# Side-chain changes in a minibinder for a CheY-like receiver domain

Target sequence: MPTVLIIDDEDLDRKVLHSILLSAGYEVVGTARSGEEGIKLSRTLKPDLITIDLMMPKMNGMEVLIKLMKENAKTNALICTSAHSDPVVDLAMRYGAKGYIIKPFQARSLLATVKEVVGAPDPARMNVWNF

Starting binder sequence: EEEEEEEEEMERIFRIYLFIIRELVKEARRNGRDGDDEFQRLARRFFRKVREFLRRGIRSRRYADAIRELFRRVVEIFLRSQ

Predicted complex (target, then binder):
């Protein structure tokens, strides 16, 4: 069962991402509103996937990614960004990210990316009315 | 109001760019690349342009686009040399 931790300080984006993942059958084990909170939760929840918003105050998503990868090089992380910037994506990949998700979130492309990184969701948890 | 929000977002993005380029410079130094090469020259130019943007309040879309293009080039040269 792939588990997900969401790190995003924007309430709407966090809720949308949470809803998309749950509807597809992934388990969201936690959400964090800041990079610092996200790193703490990562240590205790040990999620299979971490989604990291790039634009957060104080500790931005690249800083979060770098810190997580230093603590555990096997971390599966995706950067969430509203900016189309190939250099940022390439750099995130250099620091160990497995990919990125463009905002605003589009369920089909988002879920394809998540599936590529952590595999298929649990069929028993899929929302049967829209999948 | 929308213009103020756009300017604030642009500042946040450029501060992230600053963080990133600083990390690349640190990595280059750890790899023994602290000479006067193209990466170092472009990184210094990037720092100057962003500093002018943030300190002087230059909010021109053209100037902001120039900073984005310079950021892209600095990162590309760094990645190519690794």
């Amino acid at each position: 069962m792939p588990t997900v931790l969401i790190i995003d300080d924007e309430d709407l984006d966090r809720k949308v991402l949470h809803s998309i993942l749950l509807s597809a059958g992934y388990e969201v084990v936690g959400t964090a509103r800041s990079g610092e909170e996200g790193i703490k939760l990562s240590r205790t929840l040990k999620p299979d996937l971490i989604t990291i918003d790039l634009m957060m105050p104080k500790m931005n998503g690249m800083e979060v990614l770098i810190k997580l990868m230093k603590e555990n090089a096997k971390t599966n992380a995706l950067i969430c960004t509203s900016a189309h910037s190939d250099p940022v994506v390439d750099l995130a990949m250099r620091y160990g990210a497995k990919g990125y998700i463009i905002k605003p979130f589009q369920a089909r492309s988002l879920l394809a990316t998540v599936k590529e990184v952590v595999g298929a969701p649990d069929p028993a948890r899929m929302n049967v009315w829209n999948f | 109001e929308e213009e103020e929000e756009e300017e604030e977002e642009m500042e946040r993005i450029f501060r992230i760019y600053l963080f990133i380029i600083r990390e690349l410079v640190k990595e280059a130094r750890r790899n023994g690349r602290d000479g006067d090469d193209e990466f170092q020259r472009l990184a210094r130019r990037f720092f100057r342009k962003v500093r002018e943007f943030l300190r002087r309040g230059i909010r021109s879309r053209r100037y902001a686009d120039a900073i984005r293009e310079l950021f892209r080039r600095v990162v590309e040269i760094f990645l190519r040399s690794q």

The target is a CheY-like response regulator receiver domain from Methanomicrobiales, and the binder has 82 residues. Binder helix 1 runs from target loop residues L54, M55 and N60 across helical residues M62, E63 and I66 to L91, R94 and Y95. Binder helix 3 covers target P87, V88, L91 and R94.

All structures and binding outcomes here are computed rather than measured. Each design changes the binder and is compared with the reference, the best design up to that point.

## R12K/I16L

In helix 1, R12 grazes target M55, and I16 rests against target L54, M55 and N60. The design is predicted to bind far better and becomes the reference. K12 forms a salt bridge with target D9, while L16 keeps only the N60 contact. The new charge pair is a plausible cause, although neither change is tested alone.

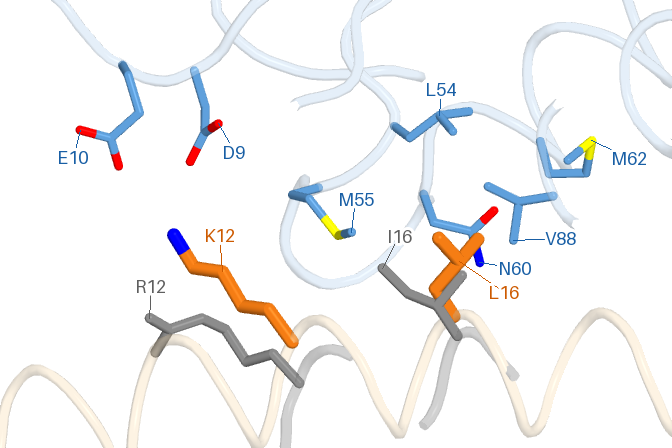
R12K/I16L, with old side chains in gray, new ones in orange and target residues, including D9, M55 and N60, in blue. Dashes in these pictures mark polar contacts in a single prediction; the description keeps to bonds found in a majority of the models.

## F19Q/R72I

F19 in helix 1 lies across target N60, M62, E63 and I66, and R72 in helix 3 meets target P87. Predicted binding is far worse, so the reference stands. No reliable bound arrangement emerges. Polar glutamine probably cannot replace the ring's broad packing, though I72 may contribute.

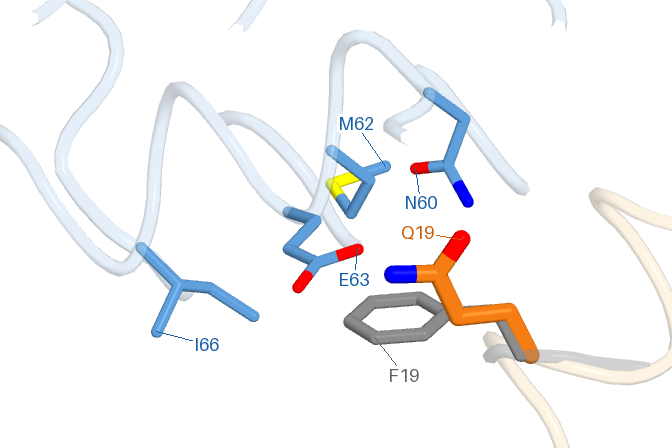
F19Q, overlaid on the reference pose, with target N60, M62, E63 and I66.

## I13Q/L18R

In helix 1, I13 touches target M55, while L18 has no lasting target contact. This pair is predicted to stabilize the complex, and both changes carry forward. Q13 still touches M55 and R18 stays off the target, so the contacts do not explain the gain.

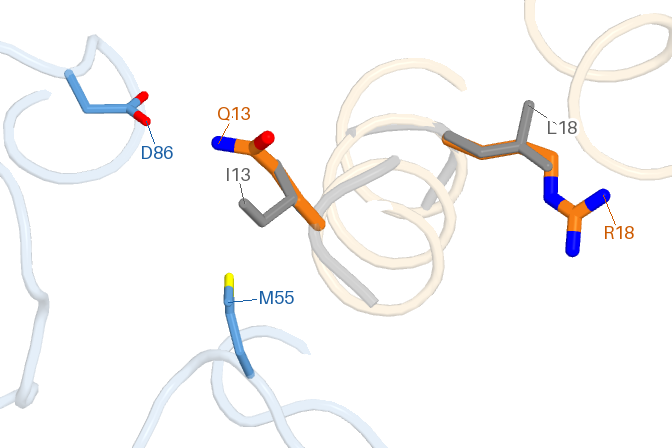
I13Q/L18R with target M55 and D86.

## K26E/S60D

Neither K26 in helix 1 nor S60 in a binder loop engages the target. The design is predicted to bind about as well as the reference and is not adopted. Both new acidic side chains remain outside the interface, which probably explains why the added charge matters little.

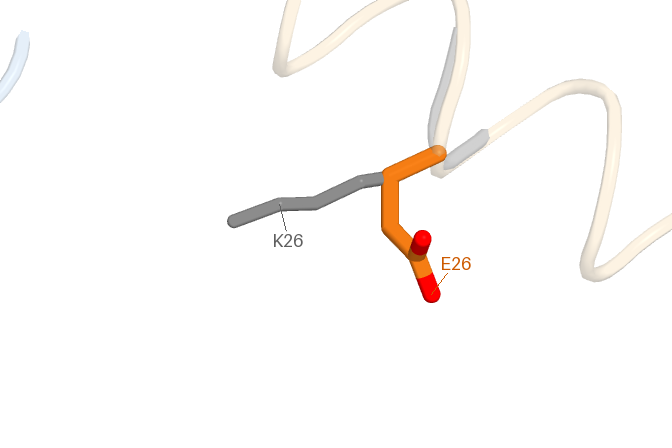
K26E, with no target residue close enough to draw.

## F71Y/L79I

In helix 3, F71 sits against target P87 and V88, and L79 brushes target L91 and R94. The changes are predicted to destabilize the complex and are dropped. Y71 retains only P87, I79 skims target D90, and binder Y17 loses target V88. The added hydroxyl may suit this nonpolar patch poorly, but its effect cannot be separated from that of I79.

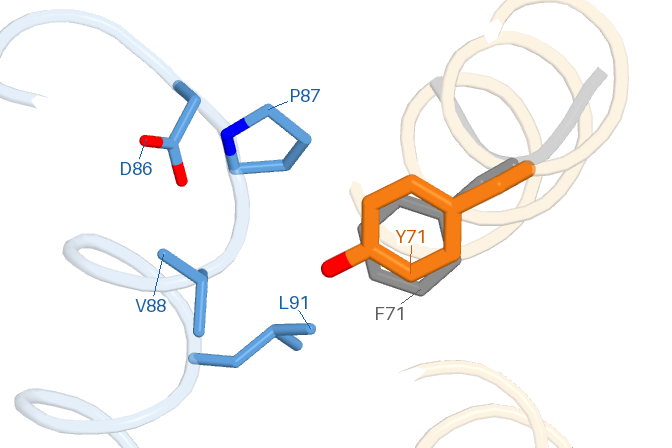
F71Y with target D86, P87, V88 and L91.

## E27D/F71L

E27 in helix 1 forms a salt bridge with target R94, and F71 covers target P87 and V88. This design is predicted to bind far worse and is discarded. D27 only grazes target Y95, and L71 keeps just P87. Binder Y17 also loses target D86, and binder R72 loses P87. Both replacements are probably too short to reach all the original partners.

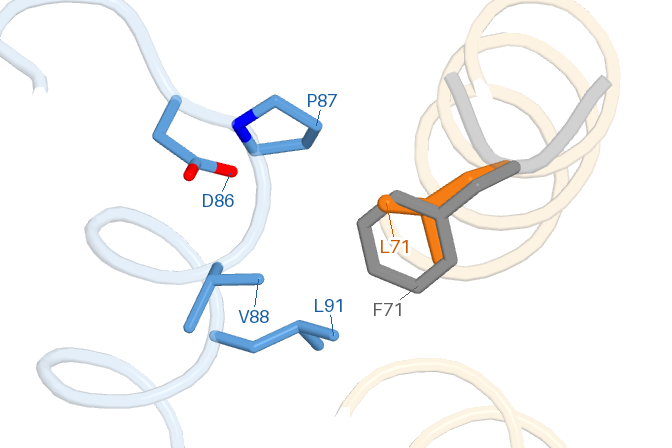
F71L with target D86, P87, V88 and L91.

## E9Q/L16F

Binder E9 in helix 1 lies near the like-charged target E10, and L16 contacts target N60. The prediction is for worse binding, leaving the reference in place. Q9 lightly touches target M55, while F16 spreads over target L54, M55, N60, M62 and V88. However, binder F19 loses target I66 and binder I20 loses V88, suggesting that the ring gains its contacts at its neighbors' expense.

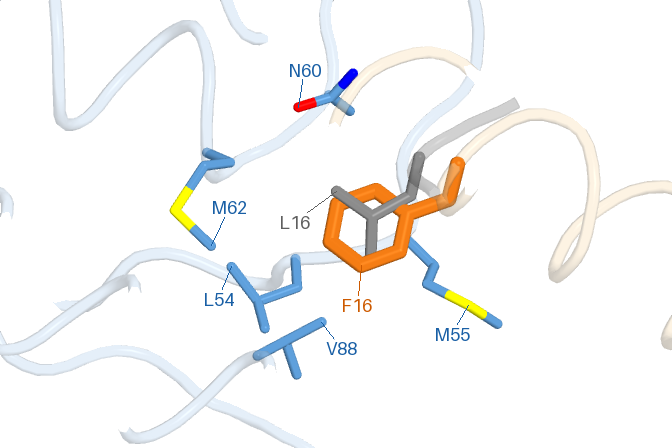
L16F with target L54, M55, N60, M62 and V88.

## F19A/L79M

F19 spans target N60, M62, E63 and I66, whereas L79 only just reaches target L91 and R94. The pair is predicted to destabilize the complex greatly and is not kept. A19 retains a faint contact with N60, and M79 settles against L91 and R94. Binder E27 trades its R94 salt bridge for a hydrogen bond to target Y95, and binder E23 approaches the like-charged E63. Losing the ring probably outweighs any packing that methionine adds.

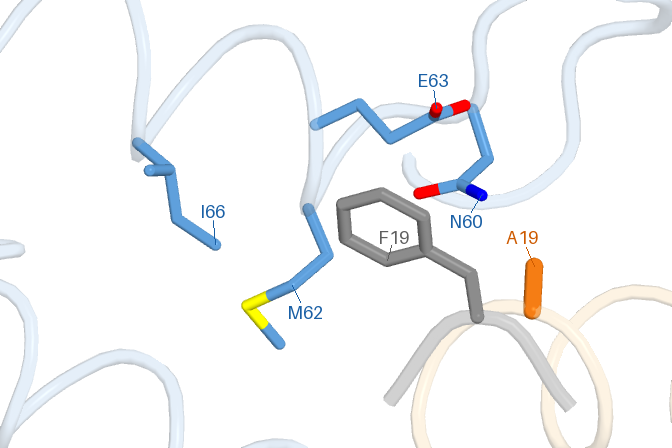
F19A with target N60, M62, E63 and I66.

## F78L/L79I

Near the end of helix 3, both residues graze target R94, and L79 also brushes target L91. The design is predicted to bind worse, and the reference holds. L78 leaves the interface, while I79 lies against L91 and R94 and makes a backbone hydrogen bond to R94. Binder E27 loses its salt bridge to that arginine, which may cost more than the new contacts return.

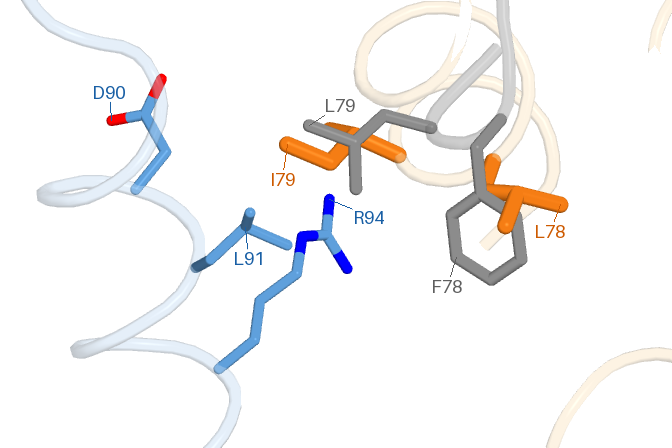
F78L/L79I with target D90, L91 and R94.

## F19Y/R72K

F19 covers target N60, M62, E63 and I66, and R72 leans on target P87. Predicted binding is essentially unchanged, and the reference stays. Y19 and K72 keep the same partners, probably because tyrosine preserves the aromatic face and lysine the long aliphatic stem.

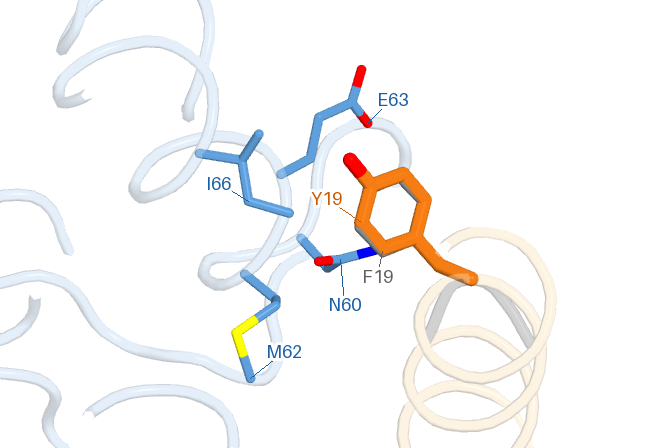
F19Y with target N60, M62, E63 and I66.

## R22K/R55D

R22 in helix 1 and R55 in helix 2 make no persistent contact with the target. Together the changes are predicted to destabilize the complex, so neither is kept. The new residues also stay off the target. Elsewhere, binder K12 gains target M56 and P57, binder Y17 loses target D86, and binder F71 loses target P87. This suggests a shifted pose, for which direct contacts give no cause.

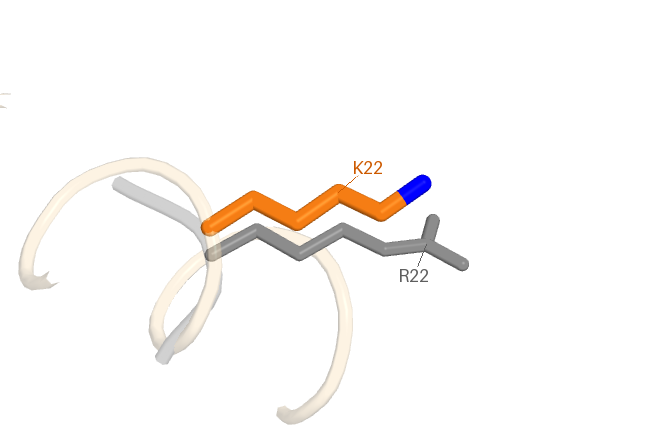
R22K, with no target residue near enough to show.

## E9F/Q13L

Binder E9 sits close to acidic target E10, and Q13 rests on target M55. The design is predicted to bind neither better nor worse and is not carried forward. Both F9 and L13 lie against M55. Removing the like charge and adding hydrophobic surface here apparently brings no net benefit.

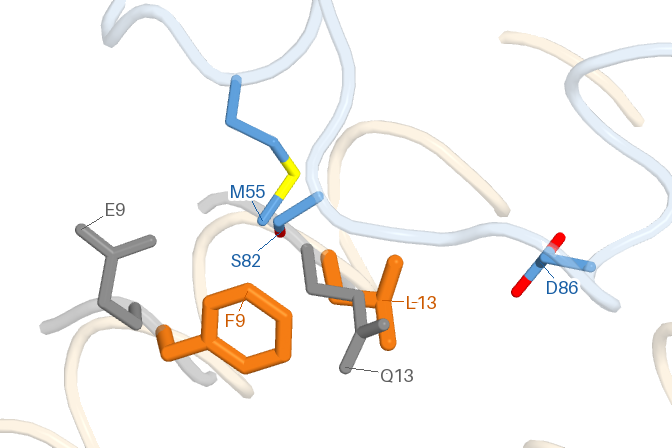
E9F/Q13L with target M55, S82 and D86.

## L16Y/R72K

L16 touches target N60, and R72 touches target P87. Binding is predicted to be far worse, and the changes are dropped. Y16 contacts target L54, M55 and N60, and K72 keeps P87, but binder Y17 loses its hydrogen bond to target D86 and its packing against D86 and V88. Since K72 is tolerated alongside Y19, the likelier cause is Y16, whose bulk may displace its neighbor.

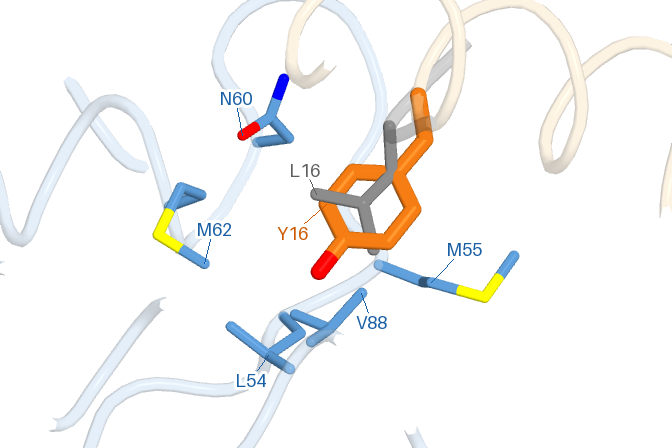
L16Y with target L54, M55, N60, M62 and V88.

## Q13V/I20Y

In helix 1, Q13 meets target M55, and I20 nestles against target M62 and V88. A large destabilization is predicted, so the reference remains. The binder cannot be placed on the target with confidence. Tyrosine may be too large for the space that isoleucine fills, although an effect of V13 is not excluded.

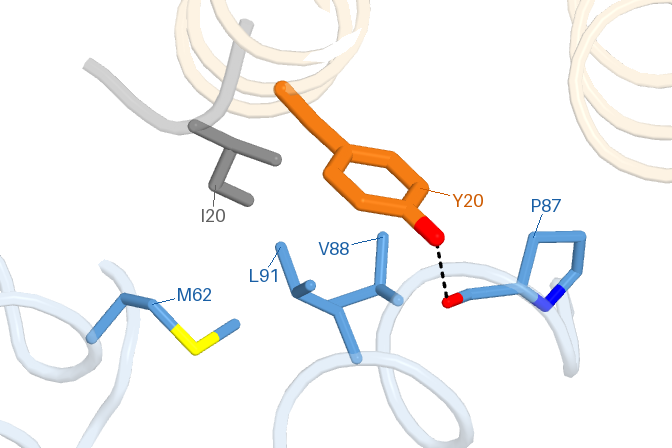
I20Y with target M62, P87, V88 and L91.

## R55D/R59F

R55 in helix 2 and R59 in the following loop both lack a steady target partner. The design is predicted to bind worse and is set aside. Neither replacement engages the target. Binder K12 picks up target M56 and P57, and binder F39 reaches target R94, while binder Y17 and F71 lose target D86 and P87, respectively. The resemblance to R22K/R55D points to an indirect effect of the shared charge reversal.

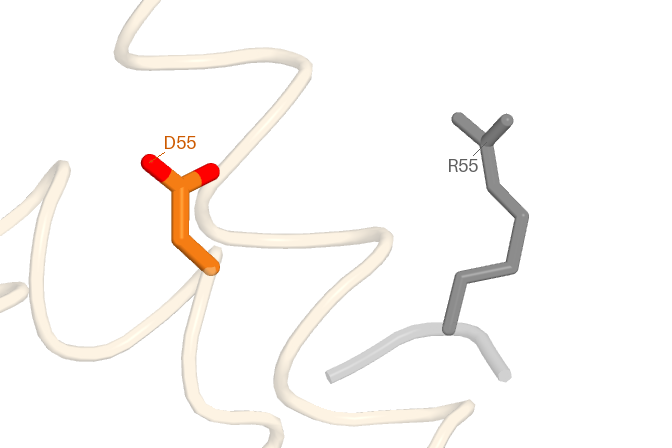
R55D, with the reference binder overlaid on the new pose and no target residue close enough to draw.

## F19M/F78L

F19 presses on target N60, M62, E63 and I66, while F78 skims target R94. This pair is predicted to bind far worse and is not adopted. There is no dependable pose from which to read contacts. Flexible methionine is probably a poor substitute for a flat ring, though L78, present in another unfavorable design, may add to the loss.

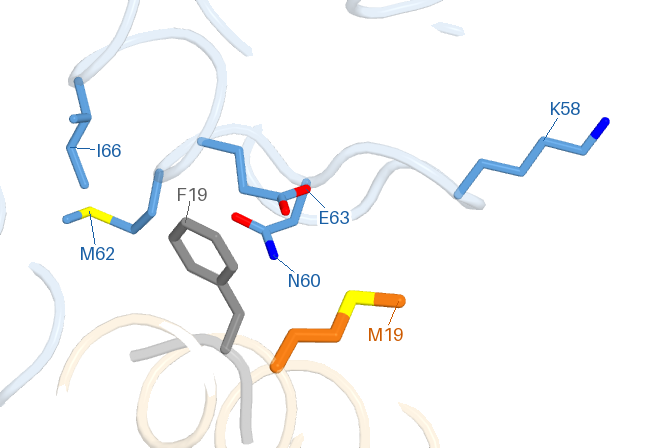
F19M with target K58, N60, M62, E63 and I66.

## R12K/I13Q/I16L/L18R

The best design overall combines R12K/I16L with I13Q/L18R. It is predicted to bind far better than the starting binder, and its interface is modelled with confidence.

Final binder sequence: EEEEEEEEEMEKQFRLYRFIIRELVKEARRNGRDGDDEFQRLARRFFRKVREFLRRGIRSRRYADAIRELFRRVVEIFLRSQ

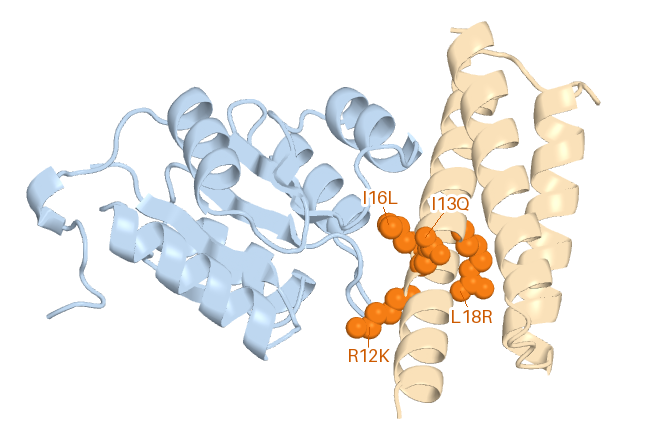
The final complex, with the target in pale blue, the binder in pale orange and side chains that differ from the start as orange spheres.

The predictions favor a hydrophobic center on binder helix 1 with a salt bridge on either side, although paired changes make each single-position preference an inference. Position 19 favors an aromatic ring, phenylalanine or tyrosine, over target N60, M62, E63 and I66. Positions 16 and 20 favor medium aliphatic side chains, leucine against target N60 and isoleucine against target M62 and V88, with binder Y17 hydrogen bonding to target D86 nearby. On the flanks, binder K12 pairs with target D9 and E10, and binder E27 reaches target R94. On helix 3, F71, R72 and V75 together cover target P87, V88 and L91. Binder positions 9, 13, 26 and 60 appear more permissive.

The predictions disfavor removing the ring at binder position 19, placing aromatic bulk at 16 or 20, shortening E27, replacing F71 with tyrosine or leucine, and reversing the charge at 55. No design that alters 78 or 79 improves predicted binding, and added contacts bring no benefit where they come with the loss of existing ones.